The target is a glycosyltransferase, or possibly one domain of a larger one, from a family of enzymes that transfer sugars onto acceptor molecules; its sequence is: MPAETPHLHLLAKAPLAGQAKTRLAPLLGLEGAACAHAELVRHCVASACKALPAENVTLWTALDHVHPLFIELREAFGVALSAQPEGDLGARVRYALNSTPGPAMLMGSDCPSITSTLITACAQQLARFDVVLLPAEDGGYGFVGTRQDYPALFEDIPWGTKSVLTITKQRIRQLGLSAAYPETIWDVDRPEDWQRWKSAPISV
The starting binder is a 74-residue minibinder with this sequence: MSPAVREVVKRIELAFRLPPREALESLIWLIKQAGDNPEARRVAAEAIREVVRKHAKSLPRHQLREAEELIRQQ

In silico complex, binder last:
Amino acid sequence: MPAETPHLHLLAKAPLAGQAKTRLAPLLGLEGAACAHAELVRHCVASACKALPAENVTLWTALDHVHPLFIELREAFGVALSAQPEGDLGARVRYALNSTPGPAMLMGSDCPSITSTLITACAQQLARFDVVLLPAEDGGYGFVGTRQDYPALFEDIPWGTKSVLTITKQRIRQLGLSAAYPETIWDVDRPEDWQRWKSAPISV
Amino acid sequence: MSPAVREVVKRIELAFRLPPREALESLIWLIKQAGDNPEARRVAAEAIREVVRKHAKSLPRHQLREAEELIRQQ
Repeated sequence: MPAETPHLHLLAKAPLAGQAKTRLAPLLGLEGAACAHAELVRHCVASACKALPAENVTLWTALDHVHPLFIELREAFGVALSAQPEGDLGARVRYALNSTPGPAMLMGSDCPSITSTLITACAQQLARFDVVLLPAEDGGYGFVGTRQDYPALFEDIPWGTKSVLTITKQRIRQLGLSAAYPETIWDVDRPEDWQRWKSAPISV
Repeated sequence: MSPAVREVVKRIELAFRLPPREALESLIWLIKQAGDNPEARRVAAEAIREVVRKHAKSLPRHQLREAEELIRQQ
């Protein structure tokens, strides 16, 4: 029997000056940082849509659900748009992963190192593993895939700390779940990350 | 027209570029963001009435009920 193609959920803030990528502002200014964020969102959506059919991709919006960027991406790629629910990051991640039937994957919009090839590899791993994670260099992760609903992976997580991945791995072991960690990735958050991306561009 | 109302009108125009279900979701979001600006709420409510009038049979019942409640407050 053919394996189902997992659904991919992308979380993205609207690129509002002063509210997106503000740690890039010393390098780019507040408007420049918002533009940089928009560029990252476009890149990540392009990577998702190169890896998966558009009907398997949902863009989950924050800050401004009807921002022109999101409308543009919906029209250009055919991905579904949904407003992120209320709650902390774990609640929003779990909600998105459970909004579609079958195995599902979720990523942020600030990790250009998550290429279309890597997305495809993660999707393939979900045929064999209960959980797939792409560890981030900062101690968290930028991508998670799950075969079923696993609430303990997302509840009471100290989001934004260097302990997120360690705690999540401990929960996976406690639940007896199988997991794959195909590659360590990095996100664009600070000026050095932006320079890193711009000095060695990553293909979608 | 105030700058706030002008901005809501621009966002309504963007929402109408979406299919009906997504357009209504966006318009519901917009009316909730209008806060205590009665003219902005009125403009968003009229856009919601337009989508509902044209597309009610293709829209989920819970979405229609939410829309009805929001426009009743207009």

The binder sits on the target through its first two helices and the loop between them. From helix 1, Arg11 forms a salt bridge with target Asp64 and lies against Val66, Leu14 rests on Pro68, and Arg17 pairs with Glu75 while covering Ile71. In the loop, Leu18 contacts Ile71 and Arg74, and Pro19 also meets Arg74. From helix 2, Glu22 forms a salt bridge with Arg74, Glu25 hydrogen-bonds to the backbone of Ala83, Trp29 covers Asp64, His65 and Val66, and Leu30 touches Val66. Helix 3 makes no listed contact. Structures and binding outcomes alike are computed, the outcomes being judged from predicted interfaces, and nothing here is measured.

Trial 1 combines Leu18→Met + Trp29→Asn. In the template, loop residue Leu18 contacts target Ile71 and Arg74, while Trp29 on helix 2 covers Asp64, His65 and Val66. With both swaps, predicted binding weakens greatly, and the template stands. The variant's placement is too uncertain to read new contacts. One likely factor is that Asn is much smaller than Trp and has no aromatic ring, but the pair cannot be separated.

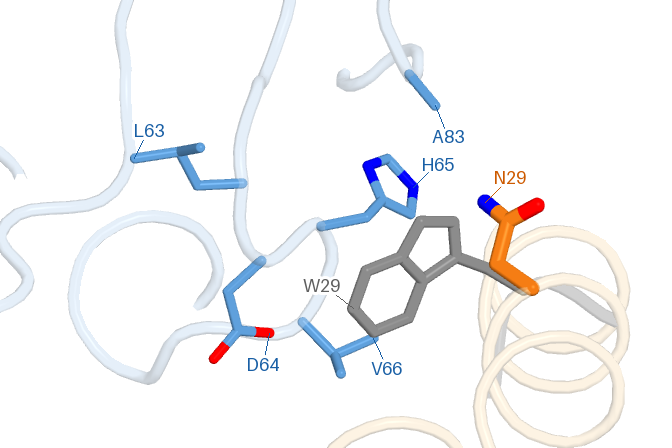
Trp29→Asn laid onto the earlier pose, with the old side chain gray, the new one orange and target Leu63, Asp64, His65, Val66 and Ala83 blue. Only one of the repeated predictions is pictured each time, with dashes for its possible hydrogen bonds; the discussion ignores those that don't recur across predictions.

Trial 2 makes Arg17→Lys on helix 1. Arg17 covers target Ile71 and forms a salt bridge with Glu75. If we introduce this swap, what we see is looser predicted binding, by a plain margin, so Arg17 stays. No reliable contacts emerge for Lys17. Since the positive charge is kept, charge alone is probably not enough here; the larger Arg head group may matter.

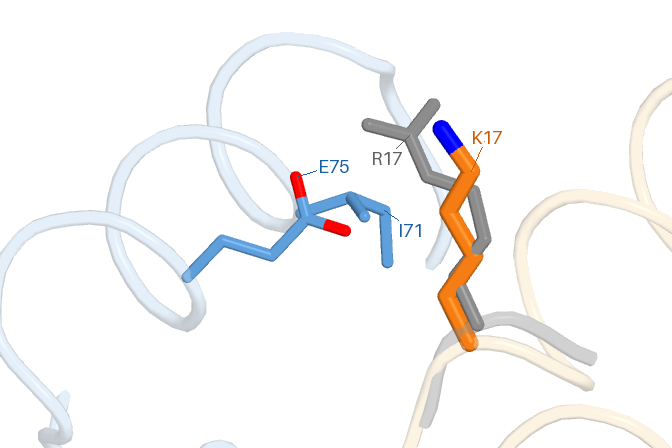
Arg17→Lys beside target Ile71 and Glu75.

Trial 3 makes Arg11→Ala, also on helix 1. Arg11 pairs with target Asp64 and lies along Val66. Relative to the running best, the Ala variant is predicted to be a much poorer binder, and it is not carried forward. Its pose cannot be trusted in detail. Ala has neither the charge to answer Asp64 nor the length to cover Val66, which plausibly explains the loss.

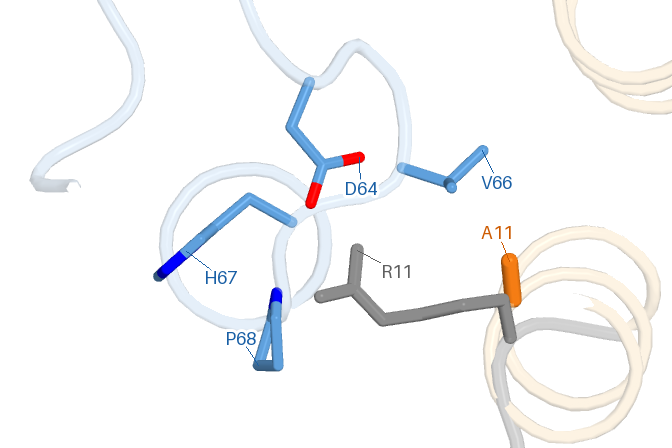
Arg11→Ala near target Asp64, Val66, His67 and Pro68.

Trial 4 combines Glu22→Lys + Trp29→Tyr on helix 2. Glu22 packs against target Arg74 and forms a salt bridge with it; Trp29 covers Asp64, His65 and Val66. For this double variant, predicted affinity is greatly decreased relative to the running best, and the template is unchanged. The new contacts are unresolved. Lys22 would put a positive charge near Arg74, a likely source of repulsion, though the share owed to Tyr29 is unknown.

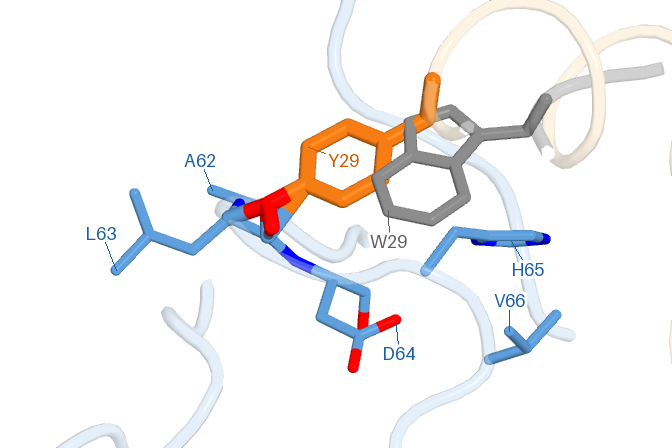
Trp29→Tyr near target Ala62, Leu63, Asp64, His65 and Val66.

Trial 5 combines Arg11→Tyr + Glu22→Tyr. The two original side chains form salt bridges at separate points, Arg11 with target Asp64 and Glu22 with Arg74, and Arg11 also lies on Val66. With both swaps, predicted binding weakens greatly, and neither is kept. The model gives no dependable contacts for either Tyr. Tyr is aromatic but normally uncharged, so both charge pairings are probably lost; which loss costs more cannot be told.

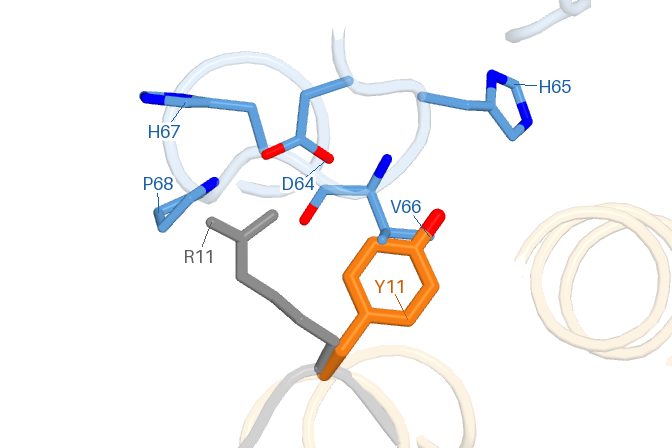
Arg11→Tyr laid onto the earlier pose, near target Asp64, His65, Val66, His67 and Pro68.

Trial 6 makes Leu18→Glu in the loop between helices 1 and 2. Leu18 rests on target Ile71 and on Arg74. If we introduce this swap, what we see is much looser predicted binding, and Leu18 remains. The contacts of Glu18 are not resolved with confidence. A charged side chain is a poor match for greasy Ile71, and the nearby Arg74 evidently does not make up for it in the prediction.

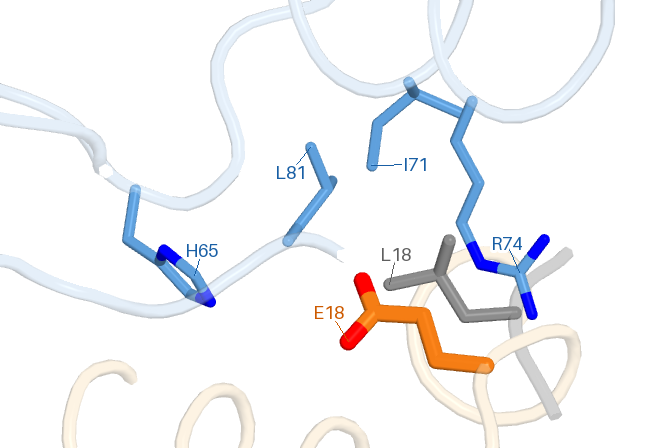
Leu18→Glu near target His65, Ile71, Arg74 and Leu81.

Trial 7 makes Glu22→Gln on helix 2. Glu22 packs on target Arg74 and forms a salt bridge with it. Relative to the running best, this variant is predicted to be a much poorer binder, so the template keeps Glu22. The interface around Gln22 is not confidently placed. Gln is close to Glu in size but has no charge, which suggests that the negative charge facing Arg74 is important.

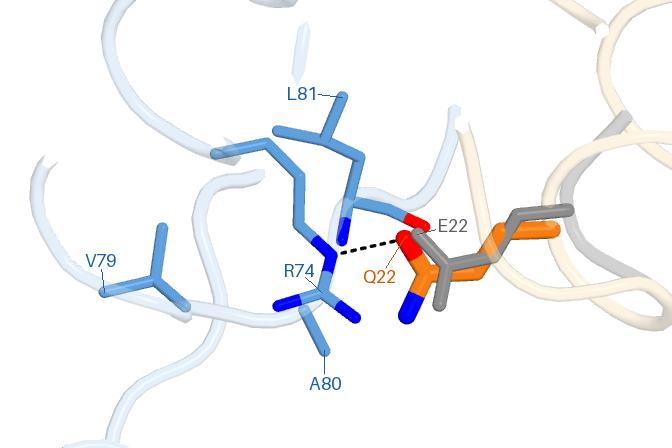
Glu22→Gln near target Arg74, Val79, Ala80 and Leu81.

Trial 8 combines Arg11→Leu + Glu25→Gln. Arg11 pairs with target Asp64 and covers Val66; Glu25, on helix 2, hydrogen-bonds through its side chain to the backbone of Ala83. For this double variant, predicted affinity is greatly decreased relative to the running best, and the template is retained. No firm contacts can be assigned to the new residues. Leu could suit Val66 but cannot pair with Asp64, a probable part of the cost; the effect of Gln25 is not isolated.

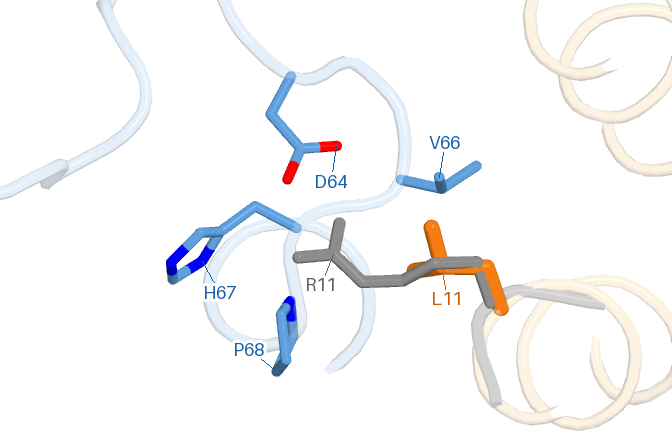
Arg11→Leu laid onto the earlier pose, near target Asp64, Val66, His67 and Pro68.

Trial 9 combines Leu24→Met + Lys57→Arg, on helices 2 and 3. Neither original residue has a steady contact with the target. With both swaps, predicted binding holds about steady, and the template is not replaced. The new residues also make no steady contact. Elsewhere, Leu14 now reaches target Ile71 while Arg17 no longer packs on it. Both swaps are conservative and lie away from the contacts, which fits the small effect.

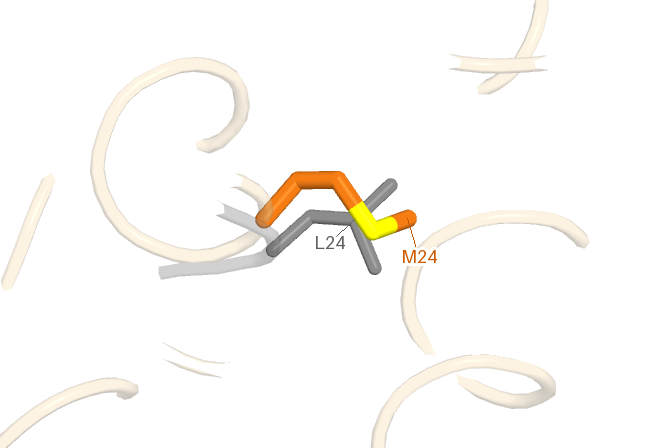
Leu24→Met on helix 2, with no target residue close enough to be drawn.

Trial 10 makes Ser26→Leu on helix 2. Ser26 lies at the edge of the contact, only lightly meeting target His65 and Val66. If we introduce this swap, what we see is looser predicted binding, a plain loss, and Ser26 stays. The variant's contacts remain unclear. Leu is considerably bulkier than Ser, so crowding beside His65 and Val66 is a reasonable inference.

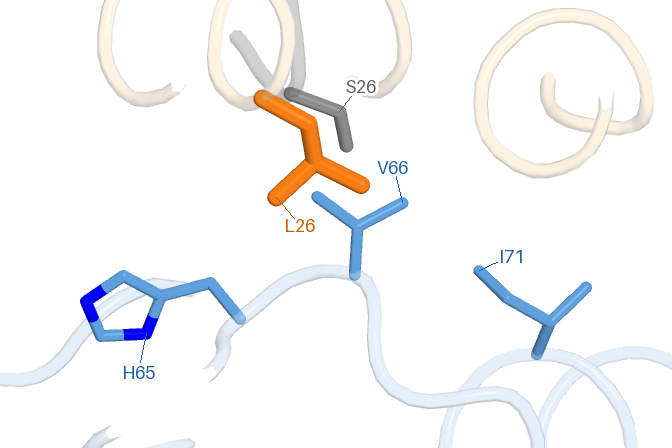
Ser26→Leu near target His65, Val66 and Ile71.

Trial 11 combines Val9→Ile + Ser26→Leu. Val9, on helix 1, has no steady target contact, and Ser26 touches His65 and Val66 only lightly. Relative to the running best, the double variant is predicted to be a poorer binder, again by a plain margin, and the template is kept. Neither new side chain has a reliable placement. The bulk of Leu26 may again be unwelcome; the contribution of Ile9 cannot be read separately.

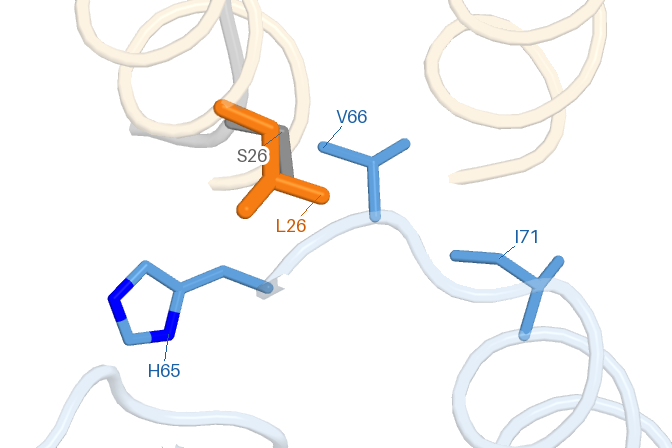
Ser26→Leu, from the variant that also carries Val9→Ile, near target His65, Val66 and Ile71.

Trial 12 makes Arg11→Gln. The original Arg forms a salt bridge with target Asp64 and packs on Val66. For this variant, predicted affinity is greatly decreased relative to the running best, and Arg11 is retained. The prediction does not settle where Gln11 sits. Gln is polar but uncharged, so polarity alone probably cannot replace a positive charge opposite Asp64.

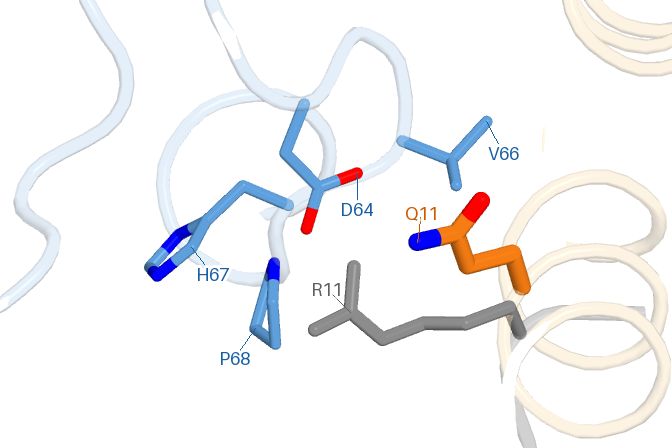
Arg11→Gln near target Asp64, Val66, His67 and Pro68.

Trial 13 makes Ala23→Arg on helix 2. Ala23 has no steady contact with the target. With this swap, predicted binding improves by a plain margin, and Arg23 is carried into the template. The new side chain has no steady target contact either, so the contacts do not explain the gain.

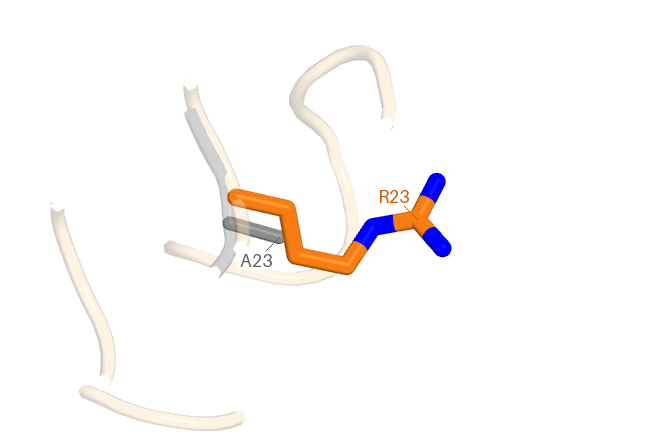
Ala23→Arg on helix 2, with no target residue close enough to be drawn.

Trial 14 makes Ser26→Ala on the template that now holds Arg23. In this template, Ser26 is modelled with a hydrogen bond to target His65. If we introduce this swap, what we see is tighter predicted binding, a plain gain, and Ala26 is carried forward. Ala26 meets His65 and Val66 only lightly, and Arg11 no longer packs on Val66. The gain comes despite these losses; a small, nonpolar side chain may simply suit this edge better.

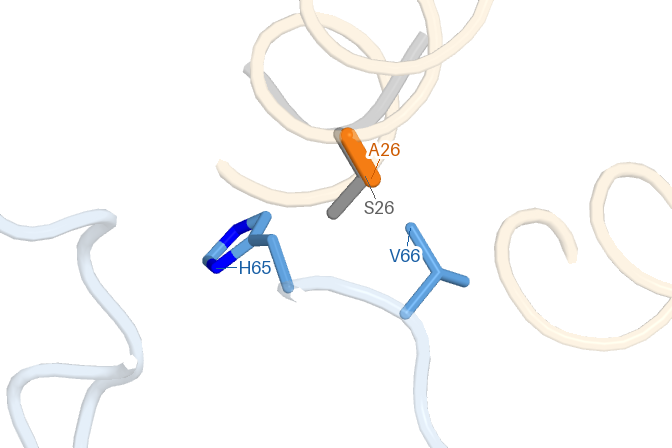
Ser26→Ala near target His65 and Val66.

Trial 15 combines Arg11→Lys + Glu25→Asn. In the current template, Arg11 keeps its salt bridge with target Asp64, and Glu25 hydrogen-bonds to the backbone of Ala83. Relative to the running best, the double variant is predicted to be a better binder, by a plain margin, and both swaps are carried forward. Lys11 holds the salt bridge and also packs on Val66, while Asn25 has no steady contact. Leu14 gains Val66 as Trp29 and Leu30 lose it. Lys preserves the positive charge that Asp64 appears to need, but the gain cannot be assigned to either swap alone.

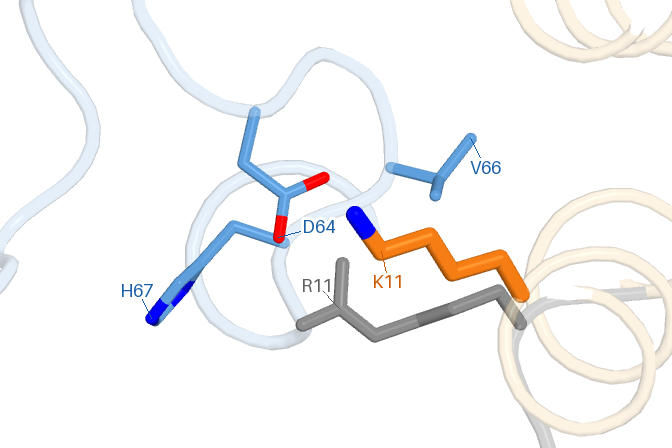
Arg11→Lys near target Asp64, Val66 and His67.

Trial 16 makes Leu14→Val on helix 1. Leu14 packs on target Val66 and Pro68. For this variant, predicted affinity is greatly decreased relative to the running best, and Leu14 remains. Val14 still touches Val66 and now meets Ile71, but it gives up Pro68, and Arg17 loses its packing on Ile71. Val is nonpolar too, so the shorter side chain is the likelier problem.

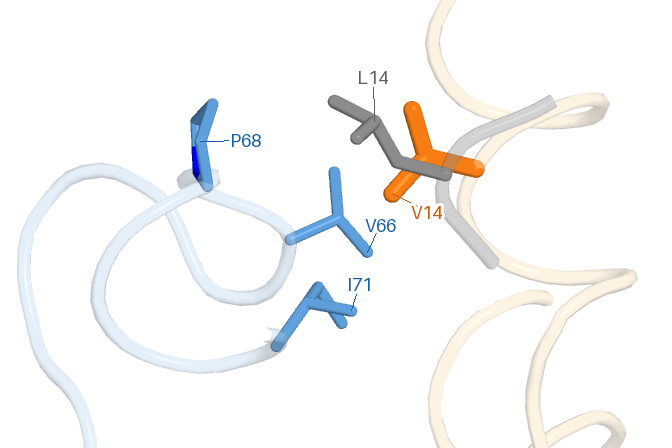
Leu14→Val near target Val66, Pro68 and Ile71.

Trial 17 combines Ala15→Val + Glu22→Asp. Ala15, on helix 1, only grazes target Val66. Glu22 packs on Arg74, forms a salt bridge with it and hydrogen-bonds to the backbone of Leu81. With both swaps, predicted binding weakens plainly, and the template is unchanged. Val15 packs on Val66, as does Trp29, while Leu14 leaves it. Asp22 keeps the salt bridge but loses the packing and the hydrogen bond. Asp is shorter than Glu, a plausible reason, though Val15 may contribute.

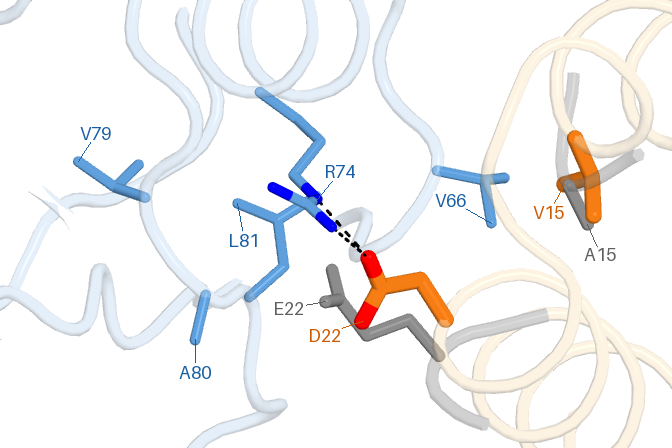
Glu22→Asp and Ala15→Val near target Val66, Arg74, Val79, Ala80 and Leu81.

Trial 18 makes Gln33→Lys, late in helix 2. Gln33 has no steady target contact. If we introduce this swap, what we see is roughly steady predicted binding, and Gln33 stays in the template. Lys33 makes no steady contact either, which is consistent with the small effect.

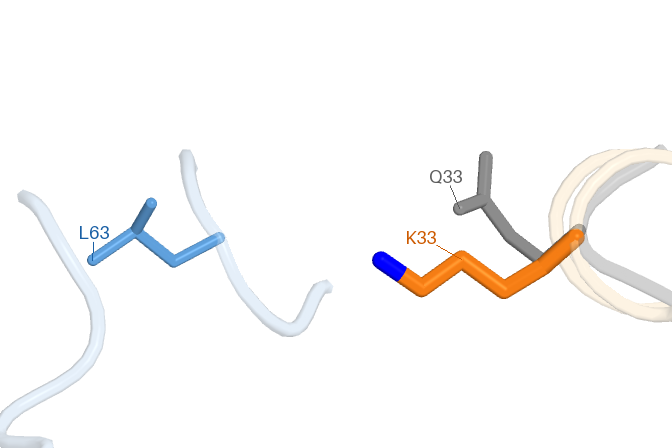
Gln33→Lys near target Leu63.

The overall best is therefore the template from trial 15, which carries Arg11→Lys, Ala23→Arg, Glu25→Asn and Ser26→Ala, and is predicted to bind far better than the starting design: MSPAVREVVKKIELAFRLPPRERLNALIWLIKQAGDNPEARRVAAEAIREVVRKHAKSLPRHQLREAEELIRQQ

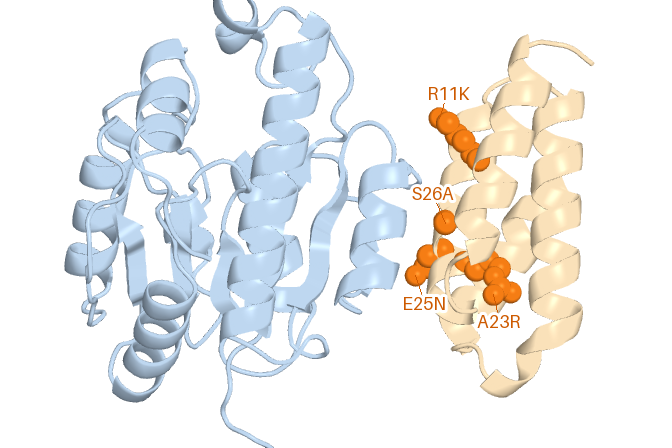
The whole final complex, with the target pale blue, the binder pale orange and the side chains that differ from the start shown as orange spheres.

Taken together, the predictions favor a binder that meets this target with a few well-matched charges set around a nonpolar core. Position 11 needs a long, positively charged side chain opposite target Asp64: Lys serves in the best design, whereas Ala and Gln fail alone, and Tyr and Leu appear only in failing pairs. Position 17 favors Arg, which pairs with Glu75 and covers Ile71; Lys is predicted to be weaker. Position 22 favors Glu facing Arg74. Gln alone is much worse, and Asp, tested with Val15, loses ground even with its salt bridge intact.

Between these charges, position 14 favors Leu over the shorter Val, and position 18 favors a nonpolar side chain such as Leu over Glu. Trp29 covers Asp64 and His65 in the final model, and the predictions favor keeping it, though its replacements were tried only alongside other swaps. Pro19 meets Arg74 but is never varied, so its importance is open.

At the edge, position 26 favors a small residue: Ala is predicted to be better than Ser, and Leu worse. Asn25 is acceptable alongside Lys11, which suggests that the hydrogen bond to Ala83 is dispensable in that setting. Arg23 helps for reasons the contacts do not show. What to avoid is losing or reversing the charges at 11 and 22, placing a charge at 18, shortening Leu14, and adding bulk at 26.